# Designing a nanobody against a RelE/ParE family protein

The target is a bacterial plasmid stabilization system protein of the RelE/ParE family.

Target sequence: MKQVVFHPLAEKELIDAAIYYEGQEPDLGEKYLAEVGQAVSFIAQYPEAGFIVRGSLRRLTLPKFPYYLLYRVLGNAQIRVLAVAHHKRRPKYWVDRE

Starting nanobody, numbered sequentially along the chain: QVQLVESGGSLVQPGGSLRLSCAASGRTSSIYFMGWFRQAPGKEREFVAAIDWIDPSTNYADSAKGRFTLSRDNTKNTVYLQMNSLKPDDTAVYYCAADDLTDLGDDYDFLPYWGQGTQVTVSS

In silico complex, binder last:
């Protein structure tokens, strides 16, 4: 399995969304984080399963939340998650992330 | 619940072709990921190809590109894997798998539904 590493801005997006959901309903932030954790485990096991957005960039949609993981498979057995993006955010706001 | 039934696996000669089918039934309106995985004896299961059911796009592992083609029939909730130019290395049990947004329960499994598998054997 490959190692998954979050870009700092993607990590912030994850935390901000979890705080938002927990404020809406008890345990909802925890459910959100659990679903992200399952998606992370999936791409670690099956790095090529995410759908190509552009070039080497891949996306995986979360089942129960309006977010997707945007990630890249690197040549050193590493996966870099570049964004945890809400479906309604401006497309390509993440284009400068490495 | 979603039920998946694979069919079409068989024995073929190298260079031959096969078409696998995966029919989904049950609560299929919430499927958004549907794809094929395979496992050869003594190896870890690996990704082959998948389709985004909602925002239609297809995706292939490097081992499948150029040889395998994934298509779907939304009216039948069925996904087809056309496999051409088959090689002995393609010998495996092929599994269909899907994700159902409404039926995750407490286990939080990202890809909870798997078929029984269909055997593909490529041999002289």
């Amino acid at each position: 399995m490959k190692q998954v590493v979050f870009h700092p801005l993607a990590e912030k997006e994850l935390i901000d969304a979890a705080i938002y959901y927990e404020g809406q309903e008890p345990d909802l932030g925890e459910k959100y984080l659990a679903e992200v954790g399952q998606a992370v485990s999936f791409i670690a096991q099956y790095p090529e399963a995410g759908f190509i957005v552009r070039g080497s960039l891949r996306r995986l949609t979360l089942p129960k939340f309006p977010y997707y993981l945007l990630y890249r498979v690197l040549g050193n057995a590493q996966i870099r998650v570049l964004a945890v993006a809400h479906h309604k955010r401006r497309p390509k706001y993440w284009v400068d992330r490495e | 619940q979603v039920q998946l039934v694979e069919s079409g696996g068989s024995l073929v000669q190298p260079g031959g072709s096969l078409r696998l089918s995966c029919a989904a039934s049950g609560r299929t309106s919430s499927i958004y990921f549907m794809g094929w995985f395979r496992q050869a004896p003594g190896k870890e299961r690996e990704f082959v190809a998948a389709i985004d059911w909602i925002d239609p796009s297809t995706n292939y592992a490097d081992s499948a590109k150029g040889r395998f083609t994934l298509s779907r029939d939304n009216t039948k909730n069925t996904v087809y894997l056309q496999m051409n130019s088959l090689k002995p290395d393609d010998t495996a049990v092929y599994y269909c798998a899907a994700d159902d947004l409404t039926d995750l329960g407490d286990d939080y499994d990202f890809l909870p539904y798997w078929g029984q598998g269909t055997q593909v054997t490529v041999s002289s």

All structures and binding effects described here are computed, and none has been measured.

## Trial 1: N59R and L101I

What happens when the binder takes N59R in CDR2 and L101I in CDR3? The pair is predicted to impair binding, so the starting sequence remains the working design.

The binder's N59 hydrogen-bonds to the backbone of target E48, A49 and G50 and to R58, and rests against target F51. The binder's L101 touches target P63. The variant has no reliable pose. A long, positive arginine may fit poorly beside the target's R58, but the two substitutions cannot be judged separately.

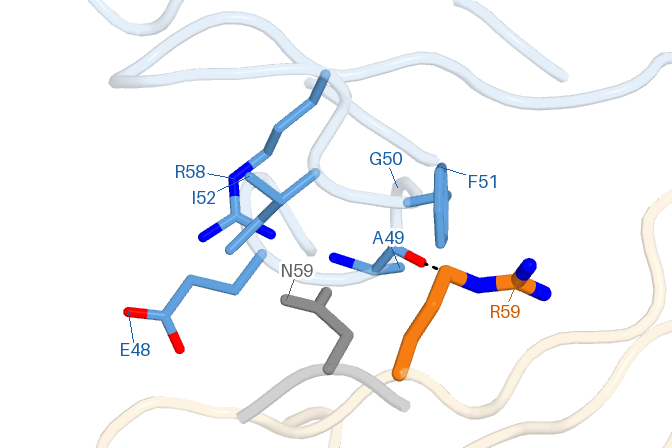
N59R, with the old side chain in gray, the new one in orange, and target residues including E48, A49, G50 and R58 in blue. Each close-up shows one of several predicted models, with close polar atoms joined by dashes; the description keeps to bonds found in a majority of the models.

## Trial 2: G105D

What does G105D, which adds an acid to CDR3, do? Predicted binding is essentially unchanged, and glycine stays.

Neither residue makes a lasting contact with the target, so the charge apparently finds no partner. The binder's Y108 loses touch with target A34 at no evident cost.

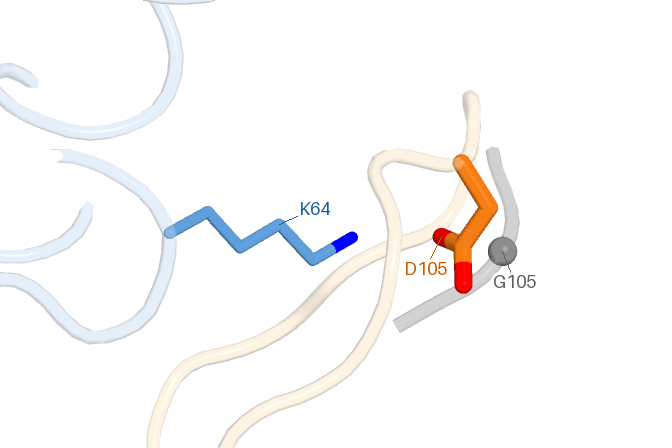
G105D, shown with target K64.

## Trial 3: N59E and Y108F

How does the binder fare with N59E and Y108F together? The modelled interface deteriorates, and both are dropped.

The binder's Y108 lies against target K31, A34 and Q38, with a backbone hydrogen bond to Q38, and phenylalanine removes only its hydroxyl. Glutamate at 59 lacks the amide that lets asparagine donate hydrogen bonds to the target backbone. That seems the likelier problem, although neither substitution is isolated and the variant cannot be placed with confidence.

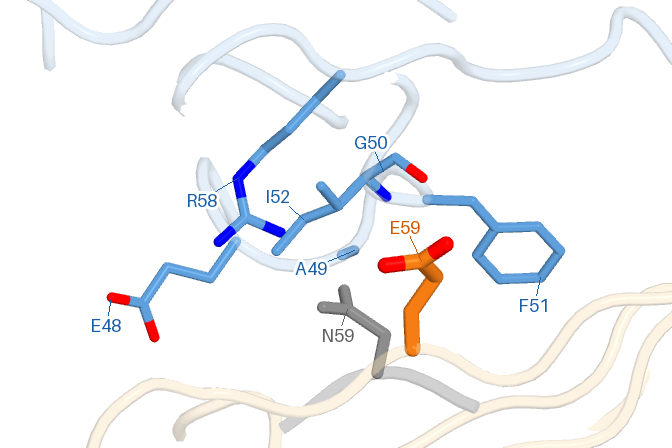
N59E beside target E48, A49, G50 and R58.

## Trial 4: S57I and D100I

What follows from two isoleucines, S57I in CDR2 and D100I in CDR3? They are predicted to improve binding, and both enter the working design.

The binder's S57 only grazes target F51 and R59, whereas I57 settles against the F51 ring. Its D100 has no stable contact, while I100 brushes target P63. Elsewhere in CDR3, T102 gains a hydrogen bond between its backbone and that of target P63, L104 meets target F65, and the D106 backbone bonds to target K64. Binder Y108 leaves target A34. Added nonpolar contact or a resettled loop could explain the gain, but neither substitution can claim it alone.

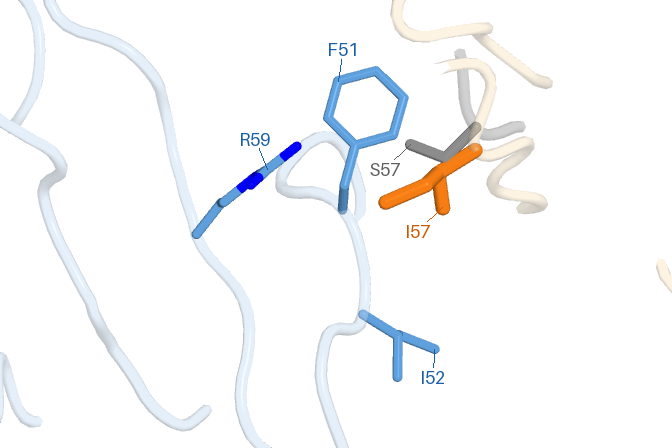
S57I with target F51, I52 and R59.

## Trial 5: F33Y

Does F33Y, which adds a hydroxyl in CDR1, make a difference? The modelled interface improves, and Y33 is carried forward.

Both rings lie against target F51, but tyrosine also hydrogen-bonds to the backbone of target A49. The position seems to reward an aromatic ring with a polar tip.

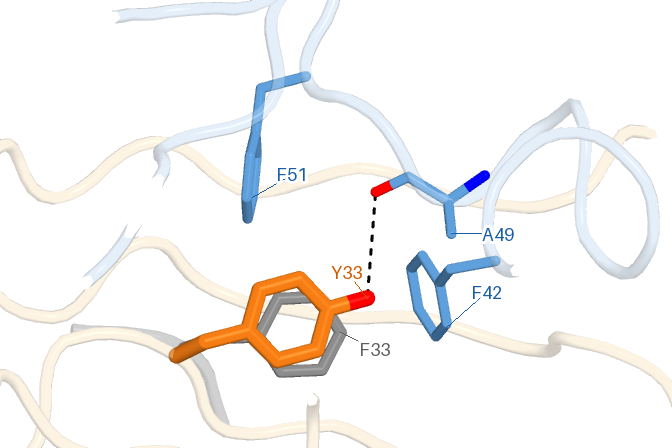
F33Y among target F42, A49 and F51.

## Trial 6: A50L

What about a larger side chain in CDR2, through A50L? It is predicted to improve binding greatly, and it joins the working design.

Alanine and leucine both contact target F51, but leucine offers the ring more nonpolar surface, probably filling spare room. The binder's neighbouring contacts shift too. Its Y33 trades the hydrogen bond to target A49 for one to the backbone of target T61 and reaches P63. Its Y32 moves from target T61 to K64, and its L101 leaves target P63.

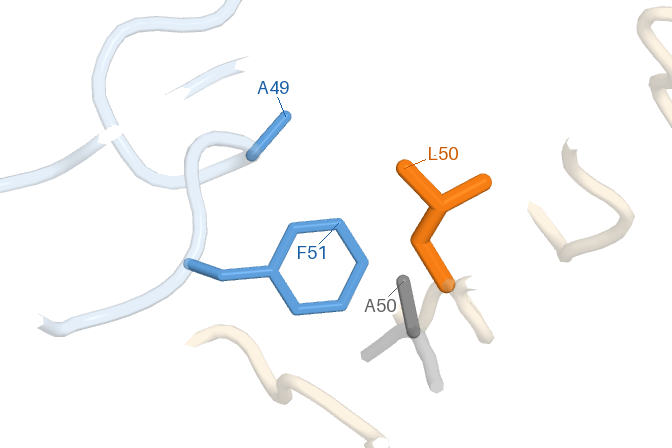
A50L next to target A49 and F51.

## Trial 7: N59H

How does N59H, another polar residue at binder position 59, compare? The modelled interface deteriorates sharply, so asparagine is retained.

The binder's N59 still bonds to the backbone of target E48, A49 and G50 and touches F51. Histidine yields no dependable pose. It can form hydrogen bonds, but its bulkier ring probably cannot reproduce the geometry of the small amide.

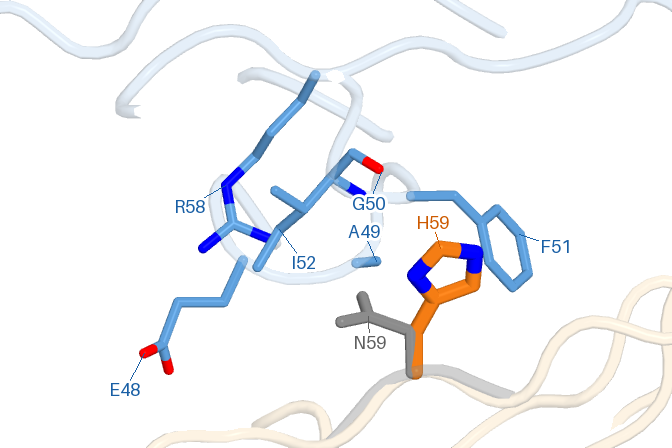
N59H laid onto the earlier design's pose, with target E48, A49, G50 and F51.

## Trial 8: D55Q

What is the effect of D55Q, which removes a charge from CDR2? Predicted binding hardly moves, and D55 stays.

The binder's aspartate forms a salt bridge with target R59, which glutamine only skims. The bridge appears to contribute little, as is common when water competes for both charges.

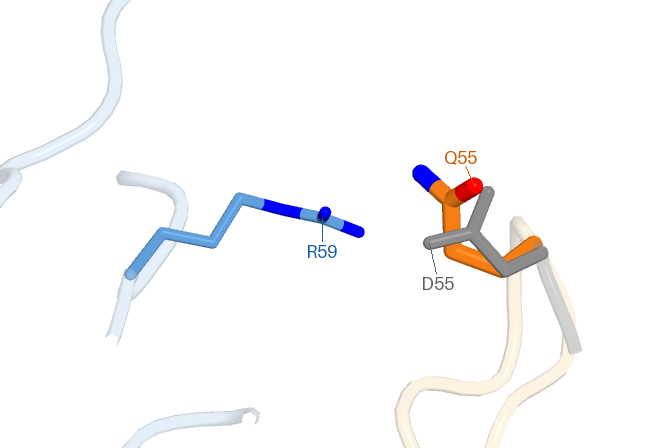
D55Q opposite target R59.

## Trial 9: I57K

And if I57K puts a positive charge into CDR2? The modelled interface is about as good as before, and the working design keeps I57.

Lysine contacts target F51 as isoleucine does, presumably through its hydrocarbon stem. Binder Y32 loses target K64, and binder D55 loses its bridge to target R59, which again looks dispensable.

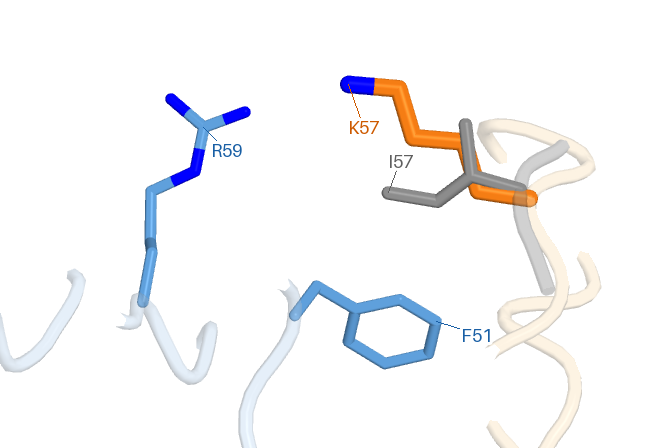
I57K with target F51 and R59.

## Trial 10: N59L

What comes of N59L, which is similar in shape but nonpolar? It is predicted to impair binding severely and is discarded.

No trustworthy pose emerges. Leucine might suit target F51, but its side chain cannot hydrogen-bond to the backbone of target E48, A49 and G50. Taken with histidine, this suggests that the site needs both asparagine's size and its polar groups.

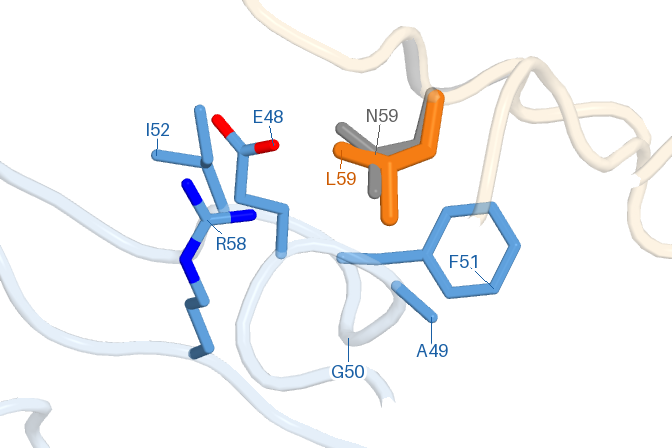
N59L laid onto the earlier design's pose, near target E48, A49, G50 and F51.

## Trial 11: L50G

How does the interface respond when L50G removes a side chain? Predicted binding falls steeply, and L50 remains.

Glycine scarcely reaches target F51. Binder Y33 loses the target's T61 backbone and P63, and binder Y32 loses target K64. A gained contact between binder L104 and target F65 does not compensate. Because the lost contacts are those that arrived with leucine, L50 probably supports CDR1 as well as covering the target's F51.

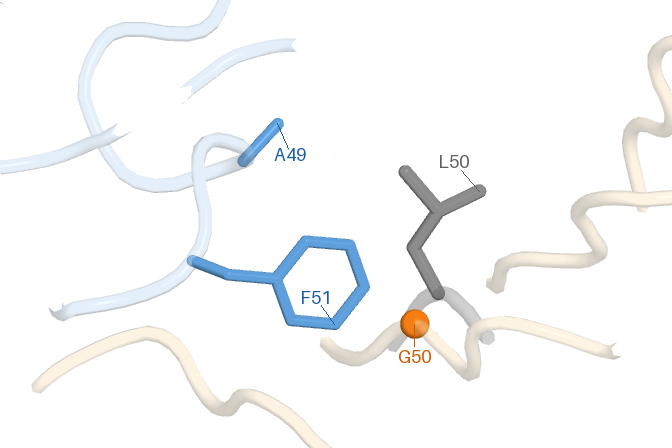
L50G beside target A49 and F51.

## Trial 12: I57S

What happens when I57S restores the starting serine? Predicted binding holds steady, and I57 is left in place.

Serine now contacts target F51 too, so isoleucine, lysine and serine all serve here. This hints that D100I mattered more in trial 4, though the surrounding residues have changed since then.

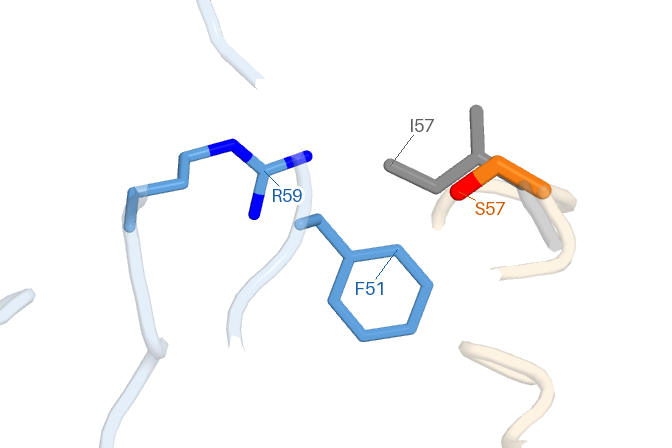
I57S with target F51 and R59.

## Trial 13: L50E

Where does L50E, an acid of roughly leucine's size, lead? The modelled interface deteriorates badly, and the substitution is set aside.

Leucine sits against target F51, while the glutamate variant has no credible pose. Burying a charge against that ring is probably costly. Alongside alanine and glycine, the result suggests that the position needs nonpolar bulk.

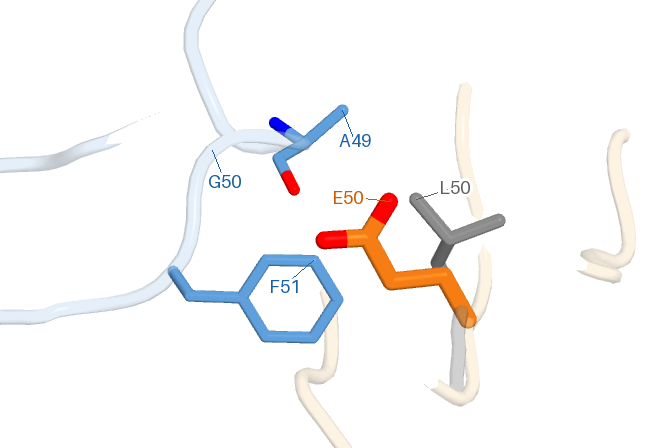
L50E laid onto the earlier design's pose, with target A49, G50 and F51.

## Trial 14: I57Y and F110V

What do I57Y in CDR2 and F110V in CDR3 do together? They are predicted to impair binding heavily, and neither is adopted.

The binder's I57 touches target F51. Its F110 nestles among target Q38, A39, F42, L60 and P63, with a backbone hydrogen bond to Q38. The variant's pose is too uncertain to read. Valine would probably underfill this largely nonpolar pocket, and position 57 has been tolerant, but a clash from tyrosine cannot be excluded.

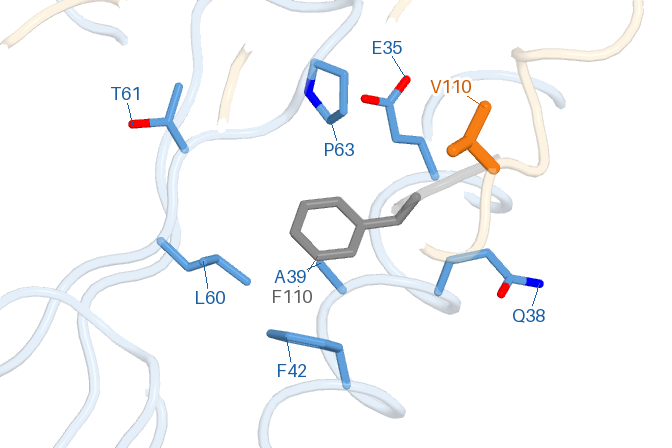
F110V among target Q38, A39, F42, L60 and P63.

## Trial 15: F110L

How does F110L, nonpolar but without a ring, perform? The modelled interface deteriorates markedly, so phenylalanine stays.

Leucine keeps target F42, L60 and P63 but loses A39 and Q38, including the backbone hydrogen bond. Binder D99 loses target P63 and a salt bridge to K64, and binder Y32 also leaves target K64. New contacts from binder Y33 to target L60 and from binder Y108 to target E35 do not make up for this. The broad, flat ring seems necessary to span the pocket.

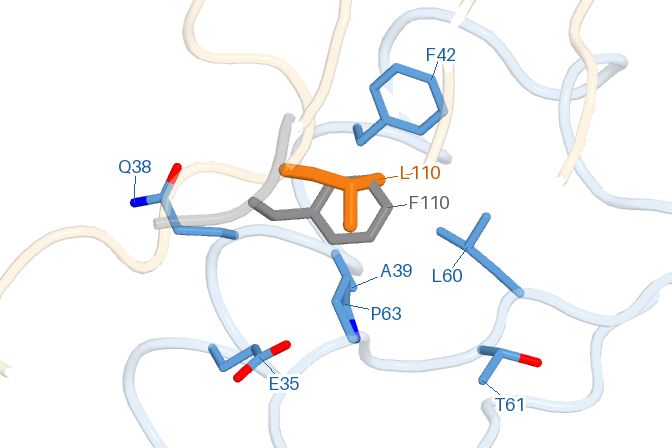
F110L among target Q38, A39, F42, L60 and P63.

## Trial 16: F110T

What does the small, polar side chain of F110T do there? It is predicted to impair binding greatly, and the working design is unchanged.

No convincing pose is found. Threonine probably leaves empty much of the space that phenylalanine fills between target A39, F42, L60 and P63, while bringing a hydroxyl into nonpolar surroundings.

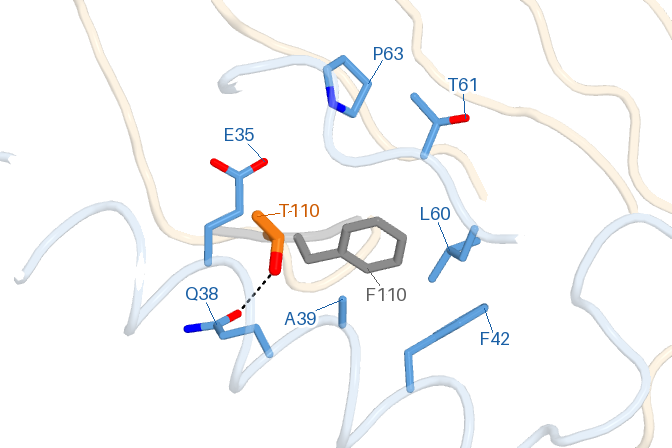
F110T among target Q38, A39, F42, L60 and P63.

## What this target wants from a binder

The best design overall carries F33Y, A50L, S57I and D100I. Its interface is modelled with confidence, and it is predicted to bind far better than the starting nanobody.

Final sequence: QVQLVESGGSLVQPGGSLRLSCAASGRTSSIYYMGWFRQAPGKEREFVALIDWIDPITNYADSAKGRFTLSRDNTKNTVYLQMNSLKPDDTAVYYCAADILTDLGDDYDFLPYWGQGTQVTVSS

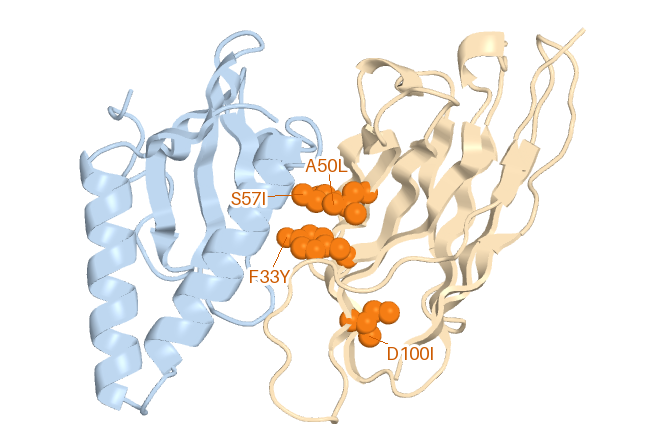
The whole final complex, with the target in pale blue, the binder in pale orange, and side chains that differ from the start as orange spheres.

The predictions favor three main anchors on the binder. Position 50 needs nonpolar bulk, such as leucine, against target F51. Position 59 needs asparagine's compact amide to bond with the backbone of target E48, A49 and G50. Position 110 needs phenylalanine's ring between the target's Q38, A39 and F42 helix face and its L60 and P63.

They also favor tyrosine at binder position 33, touching target F51 and P63 and bonding to the T61 backbone. The binder's framework residues F37 and F47 cover target F42 and Y46 and the adjoining loop, though neither was varied. Binder positions 55, 57 and 105 tolerate the single substitutions tried, and I100 is supported only as part of a pair.

The changes to avoid, by these predictions, are a tiny or acidic residue at binder position 50, a bulkier or nonpolar one at 59, and a smaller, nonaromatic one at 110.